# A helical minibinder against RuvC

## The starting design and how it sits

The target is bacterial RuvC, the crossover junction endodeoxyribonuclease that resolves Holliday junctions.

Target sequence: MDEVPTDLRVLGIDPGSAVTGYGIVVLRGQELTALEYGAWRLDVRLPLEERLRQLYEAIVALVAGYRPQEVAIEDFYVGHARAAVTIGQVRAMALLAAAQAGLPVSLYRPLEVKQAVVGYGLGDKAQVQEMVRALLRLETAPQPPDAADALAVAICHALKRMAQQALRRASGGRP

Starting binder sequence: MTEEQKKMVKEFLREAIKAKKEGDYDALATVKFRAAYFAVNELIAEYGDEDEEIAKLEEEFENQ

Co-folded model of the target and the binder:
Amino acid sequence: MDEVPTDLRVLGIDPGSAVTGYGIVVLRGQELTALEYGAWRLDVRLPLEERLRQLYEAIVALVAGYRPQEVAIEDFYVGHARAAVTIGQVRAMALLAAAQAGLPVSLYRPLEVKQAVVGYGLGDKAQVQEMVRALLRLETAPQPPDAADALAVAICHALKRMAQQALRRASGGRP
Amino acid sequence: MTEEQKKMVKEFLREAIKAKKEGDYDALATVKFRAAYFAVNELIAEYGDEDEEIAKLEEEFENQ
């Protein structure tokens, strides 16, 4: 992941126990656009293994259809053991799907994602959904909120890739 | 920091201060600004305040 392609497609995943968000952004130069986004609602009436299978197949289909080049997944903070276990299982389905497709994966903590999208002043007034709308130049905030959160993960990754490239150029790598 | 890195940090901080002072929050919400912000913060975190002008600009940015 050292070079940034001309058109970099990034898939962001926001794992959740009942709802998992996804979002694909395209980085072209210094501009981001949304290619596709949404959320998968797991049918809690089904056994866990069926919910995970359905989710895995949905991720595989998304990857096959939109062909992202890099995958970014939110690394959930472990604070509630039962919810953390389920979210970990969901995240594993995204990891497996990315590995099957041969795609590199980066993990981002929630605070990292928020700082990337909101920036300085993590005040109550700044909302991830509104900043996602502004950065992707959309008319309205993406719906559902889980999709906006997944787009934020993808944006975070794209911004860090741009920053890495800028830092290499500024380090005097070309005398 | 290299001289190129110092230039990048100073240019970013001056642009950011101007945007905050003028209330131009649309400029602050651009992809270009956000990517530059991460690059600048990584440099400052790694090398600290090795330049007097950068230290002054940082203080001014924080006080806006």

The binder is a 64-residue, three-helix protein, and helix 2 makes most of the contact. Its Val31, Ala35, Ala39 and Leu43 run along a surface that includes the target's Leu32, Met162, Ala163 and Leu167. Beside them, binder Arg34 hydrogen-bonds to the backbone of target Val118, Tyr37 rests on target Tyr120, and Phe38 lies against target Ala116 and Lys160. The binder's N-terminus and helix 1 gather around target Ala170.

All structures and outcomes here are computer predictions, and none has been measured. Each variant is built on, and compared with, the best design so far, which I call the reference.

## Helix 2 and its flanking helices

In terms of predicted binding, L43I is neither a gain nor a loss relative to the reference. Isoleucine at this helix 2 position packs against target Leu167 as leucine does, although binder Phe38 loses touch with target Lys160. Either aliphatic shape seems to serve, and the starting design remains the reference.

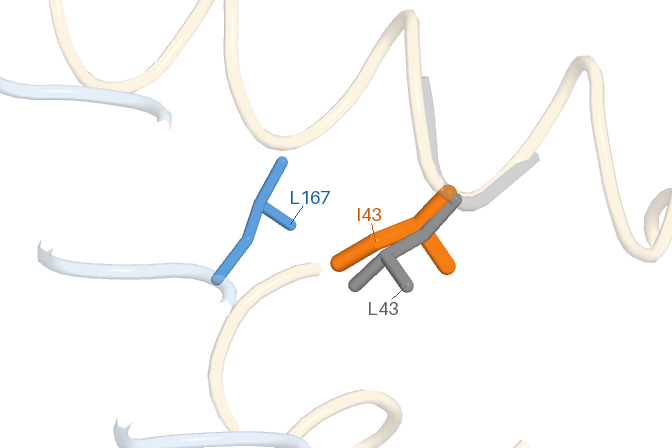
L43I beside target Leu167, with the old side chain in gray, the new one in orange and target residues in blue. Here and below, any dashes link polar atoms that lie close in one sampled model; the text counts only contacts that most of the models share.

R34Y gives a worse binder in the model. Binder Arg34 lies against target Leu159 and donates a hydrogen bond to the Val118 backbone, whereas the tyrosine variant cannot be placed with confidence. A rigid ring is probably a poor substitute for a flexible chain whose charged tip can reach a backbone carbonyl.

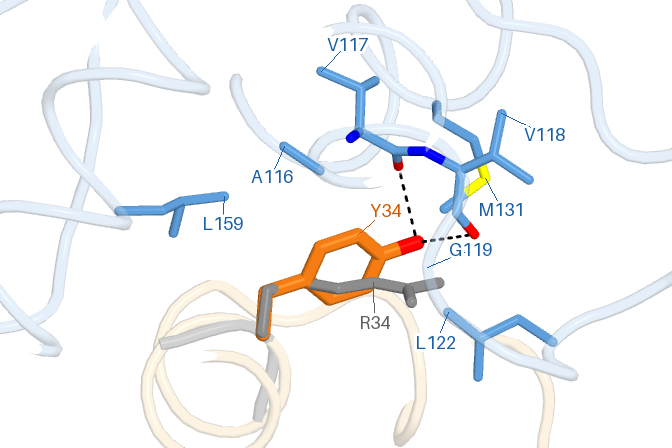
R34Y with target Ala116 to Gly119, Leu122, Met131 and Leu159.

Predicted binding by the F61Q variant trails that of the reference. Phe61, in the binder's helix 3, has no consistent contact with the target in this design, yet with glutamine there the docking becomes uncertain. The contacts do not explain this, though the ring may support the binder's own fold.

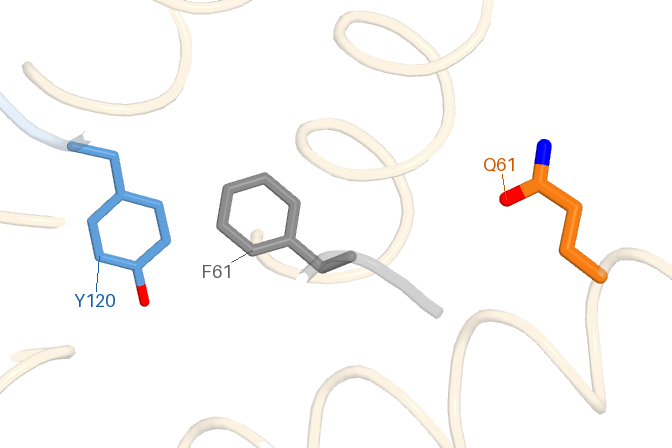
F61Q, laid onto the earlier design's pose, with target Tyr120.

For Q5V, the model indicates impaired binding. Gln5 in the binder's helix 1 lies against target Ala170 and Ser171, and the valine variant has no reliable binding mode. Valine is shorter, branched and less comfortable in a helix, so either reach or local structure could be suffering.

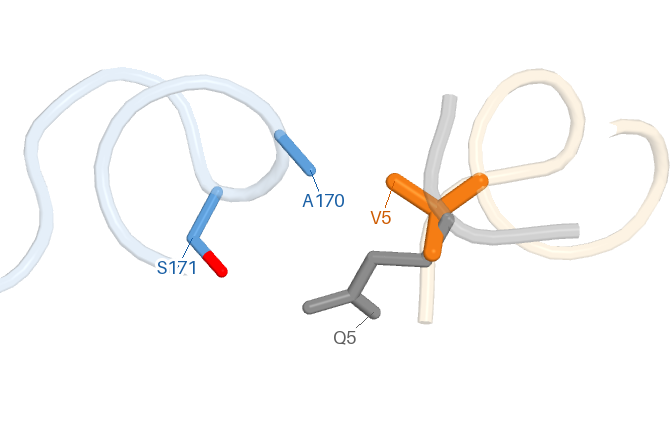
Q5V with target Ala170 and Ser171.

The F38Y variant, modelled in complex with the target, appears to be a much stronger binder. Tyrosine keeps the phenylalanine's contacts with target Ala116 and Lys160, adds Leu159 and Ala163, and hydrogen-bonds to Glu112. Nearby, binder Arg34 picks up target Leu135. The site seems to suit a ring with a polar tip: the ring covers nonpolar surface while the hydroxyl meets a carboxylate. This variant becomes the reference.

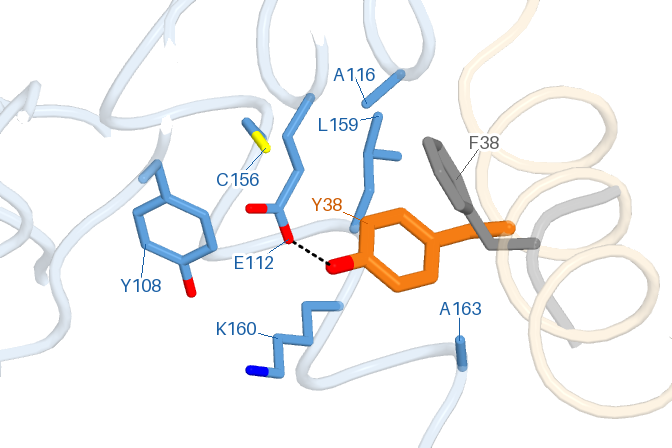
F38Y with target Tyr108, Glu112, Ala116, Cys156, Leu159, Lys160 and Ala163.

## Around the target's Tyr120 and Leu167

E62L is a predicted improvement in binding over the reference. Glu62 in the binder's helix 3 has no lasting target contact, while leucine settles against target Tyr120, plausibly because an aromatic ring is a good partner for a nonpolar side chain. Helix 2 adjusts too. Binder Tyr37 gains target Gly119, and Arg34 exchanges the hydrogen bonds it makes in the reference, to the backbone of target Gln115 and Ala116, for one to the Val118 backbone. E62L is carried forward alongside F38Y.

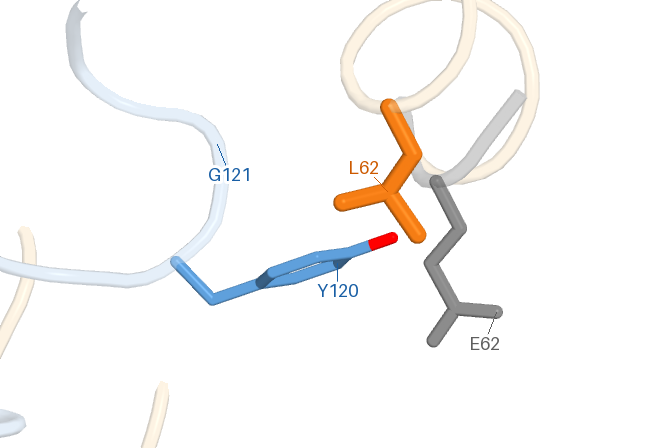
E62L with target Tyr120 and Gly121.

A39F, N41Q and L43D together give a far worse predicted binder. In the reference, binder Ala39 fits against target Ala163 and Leu167, Asn41 grazes Gln115, and Leu43 leans on Leu167. The variant has no trustworthy placement. A large ring in an alanine's space could clash, and a carboxylate is an unpromising neighbour for leucine, but the three effects cannot be separated.

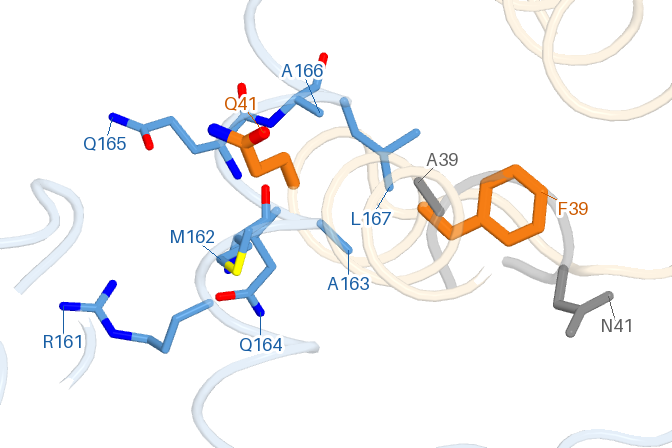
A39F and N41Q, laid onto the earlier design's pose, with target Arg161 to Leu167.

Computed binding by the variant with K32P, Y37E and N41R surpasses that of the reference. Binder Pro32 touches target Gln30 as the lysine does, and sits in the first turn of helix 2, where proline is often tolerated. Glu37 keeps the tyrosine's contact with target Gly119 and its hydrogen bond to the Tyr120 backbone, giving up Leu122 but packing against Tyr120. Arg41 lies along target Gln115 and Tyr120, where asparagine only brushes Gln115.

Closer packing around Tyr120 is a reasonable explanation, and Glu37 and Arg41, a turn apart, might also stabilize the helix as a charge pair. No one replacement can take the credit, and all three pass into the reference.

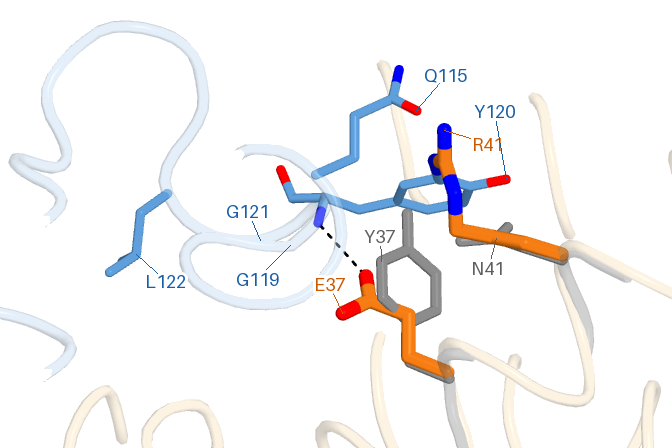
Y37E and N41R with target Gln115, Gly119, Tyr120, Gly121 and Leu122.

## The start of helix 2 and the loop before it

For R34D, the model indicates severely impaired binding. Binder Arg34 now touches target Gly119, Leu135 and Leu159 and hydrogen-bonds to the Val118 backbone; aspartate retains only Leu159. It is short, and its carboxylate cannot donate a hydrogen bond to a carbonyl. Taken with R34Y, this suggests that the site needs arginine's combination of length, flexibility and donor groups.

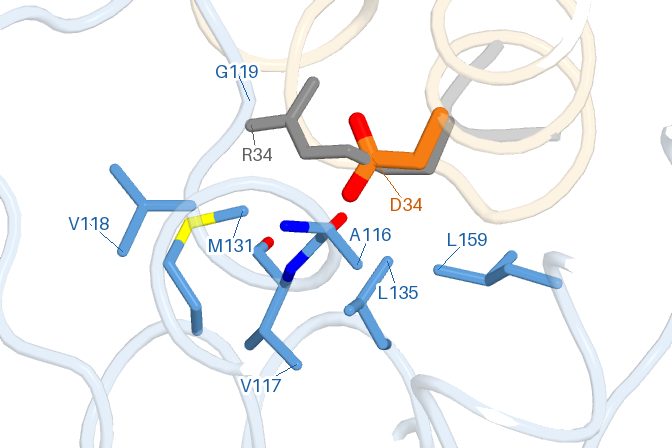
R34D with target Ala116 to Gly119, Met131, Leu135 and Leu159.

The L28Q variant, modelled on the target, is seemingly no different as a binder. Leu28, in the binder loop before helix 2, makes no regular target contact, and glutamine just skims target Gly121, Leu122 and Met131. Such glancing contact apparently adds little, and the reference keeps leucine.

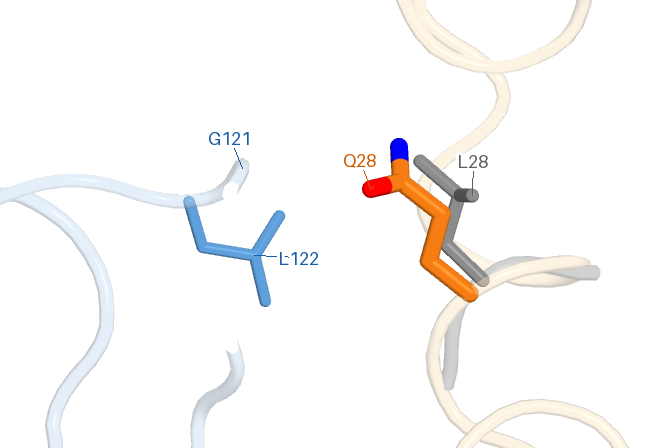
L28Q with target Gly121 and Leu122.

In terms of predicted binding, combining V31A, P32A and E58D is a large step backward. In the reference, binder Val31 nestles among target Gln30, Leu32, Leu135 and Met162, Pro32 touches Gln30, and Glu58 in helix 3 hydrogen-bonds to Tyr120. None of the smaller side chains maintains a target contact.

The binder also shifts, parting its Arg34 from target Leu135, Glu37 from Gly119 and Tyr38 from Ala116. Trimming side chains at separate anchor points probably loosens the whole fit, though I cannot say which replacement matters most.

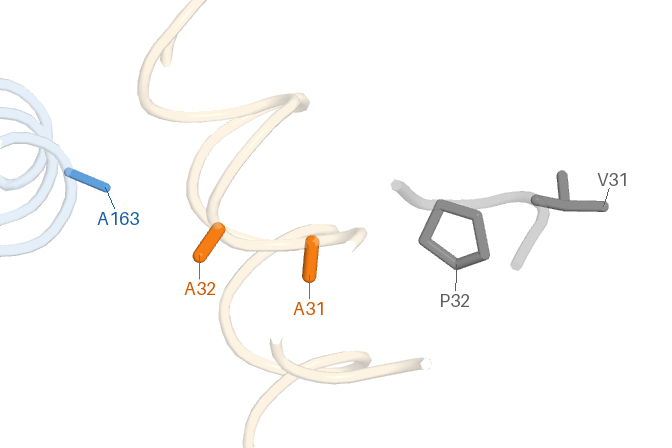
V31A and P32A, with the old binder laid onto the new pose and target Ala163 drawn.

## The face toward the target's C-terminal helix

M8F brings no predicted change in binding. Methionine and phenylalanine at this spot in the binder's helix 1 both rest on target Ala170. The ring finds no additional partner, which may be why its bulk earns nothing. The reference is unchanged.

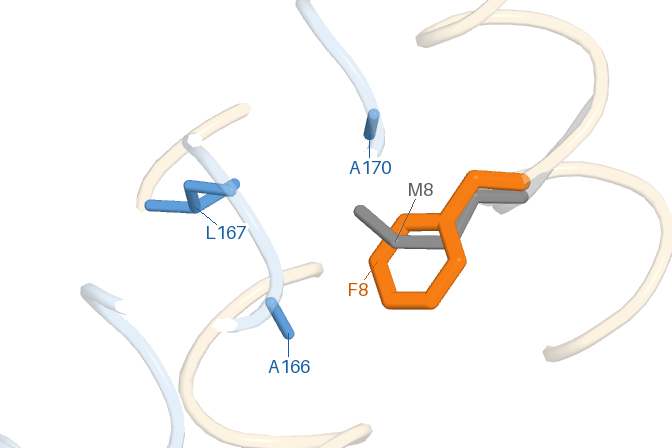
M8F with target Ala166, Leu167 and Ala170.

Modelled binding by the variant carrying R34I, E37F and A39M falls far behind that of the reference. The binder's Arg34 and Glu37 hydrogen-bond to the backbone of target Val118 and Tyr120 respectively, and Ala39 sits against Ala163 and Leu167. With the replacements, no convincing complex emerges. Neither new side chain at 34 or 37 can form those bonds, and methionine may crowd the alanine's site. Losing arginine alone could account for much of this, given the earlier variants, but the shares are unresolved.

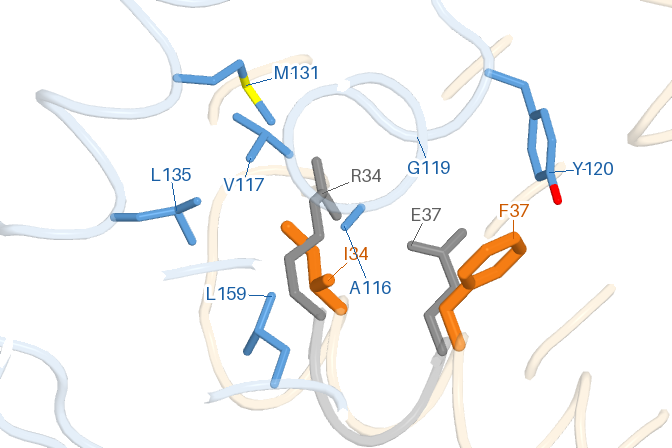
R34I and E37F with target Ala116, Val117, Gly119, Tyr120, Met131, Leu135 and Leu159.

For E4V, the model reports essentially unaltered binding. Valine in the binder's helix 1 touches target Ala170 just as glutamate does, so this peripheral contact does not seem to depend on charge. The reference keeps Glu4.

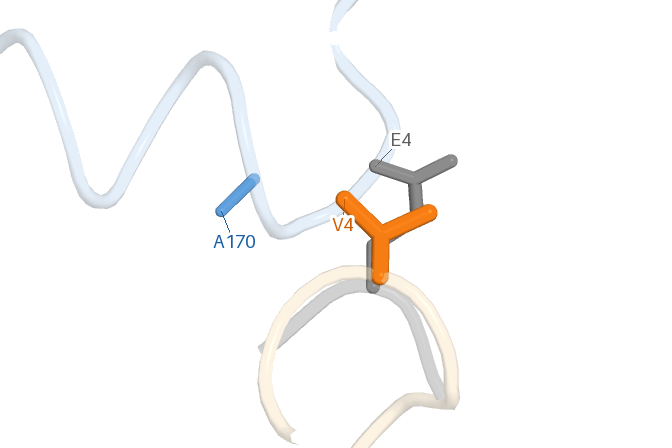
E4V with target Ala170.

The variant with A35V, E42D and L43I, modelled in the complex, looks a much weaker binder. Binder Val35 adds target Leu159 and Ala163 to the alanine's contact with Met162. Asp42 brushes target Leu167 as glutamate does, and Ile43 stays packed against it. Elsewhere, binder Leu28 gains target Leu122 while Val31 loses Leu135.

More contacts need not mean a better fit: valine may wedge apart helices that alanine lets approach closely. L43I was neutral in the starting design, which points toward the other two replacements, but neither is tested alone.

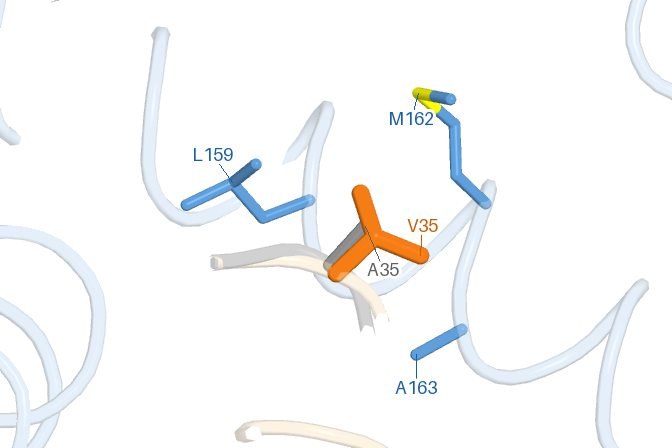
A35V with target Leu159, Met162 and Ala163.

## Helix 3 against Tyr120

F61Q, made this time in the current reference, is a large step backward in predicted binding. Binder Phe61 now packs against target Tyr120 and Gly121, and the glutamine variant again lacks a dependable placement. Losing that aromatic contact may explain the greater cost here. Since the replacement also hurt when Phe61 had no consistent target contact, a role within the binder remains likely as well.

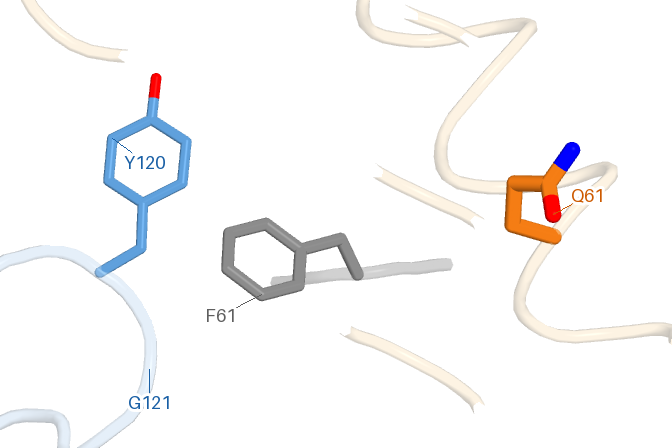
F61Q, laid onto the earlier design's pose, with target Tyr120 and Gly121.

## The resulting design and what RuvC asks of a binder

The best design overall carries K32P, Y37E, F38Y, N41R and E62L. It is predicted to bind far better than the starting design, and its interface is modelled with confidence.

Final binder sequence: MTEEQKKMVKEFLREAIKAKKEGDYDALATVPFRAAEYAVRELIAEYGDEDEEIAKLEEEFLNQ

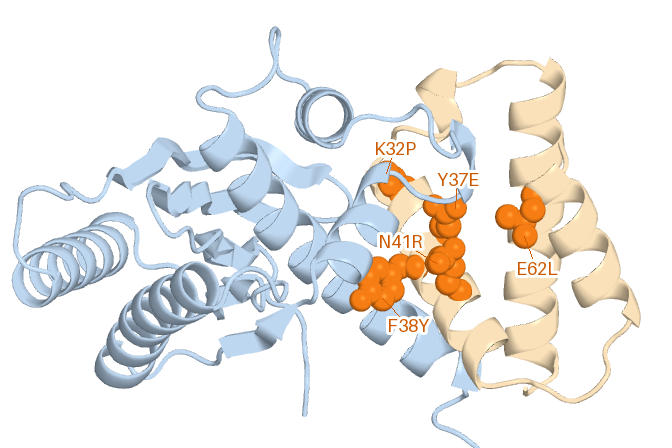
The whole final complex, with the target in pale blue, the binder in pale orange and the side chains that differ from the start as orange spheres.

The predictions favor an interface centred on the binder's helix 2. Position 38 does best with tyrosine, its ring against target Ala116, Leu159, Lys160 and Ala163 and its hydroxyl reaching Glu112. Position 34 prefers arginine, which spans target Leu135 and Leu159 and bonds to the Val118 backbone.

They also favor surrounding target Tyr120, with nonpolar Phe61 and Leu62 from the binder's helix 3 and, on evidence from grouped replacements, the long polar side chains of Glu37, Arg41 and Glu58. Grouped variants likewise suggest keeping binder Val31 in its largely hydrophobic niche, alanines at 35 and 39 against the target's Met162 to Leu167 stretch, and an aliphatic residue at 43. Binder positions 4, 8 and 28 tolerate the replacements tried, without benefit.

The changes to avoid in the binder, by these predictions, are replacing Arg34, putting glutamine at 61 or valine at 5 and, more tentatively, enlarging the two alanines, shortening Val31 or Glu58, or setting a charge at position 43.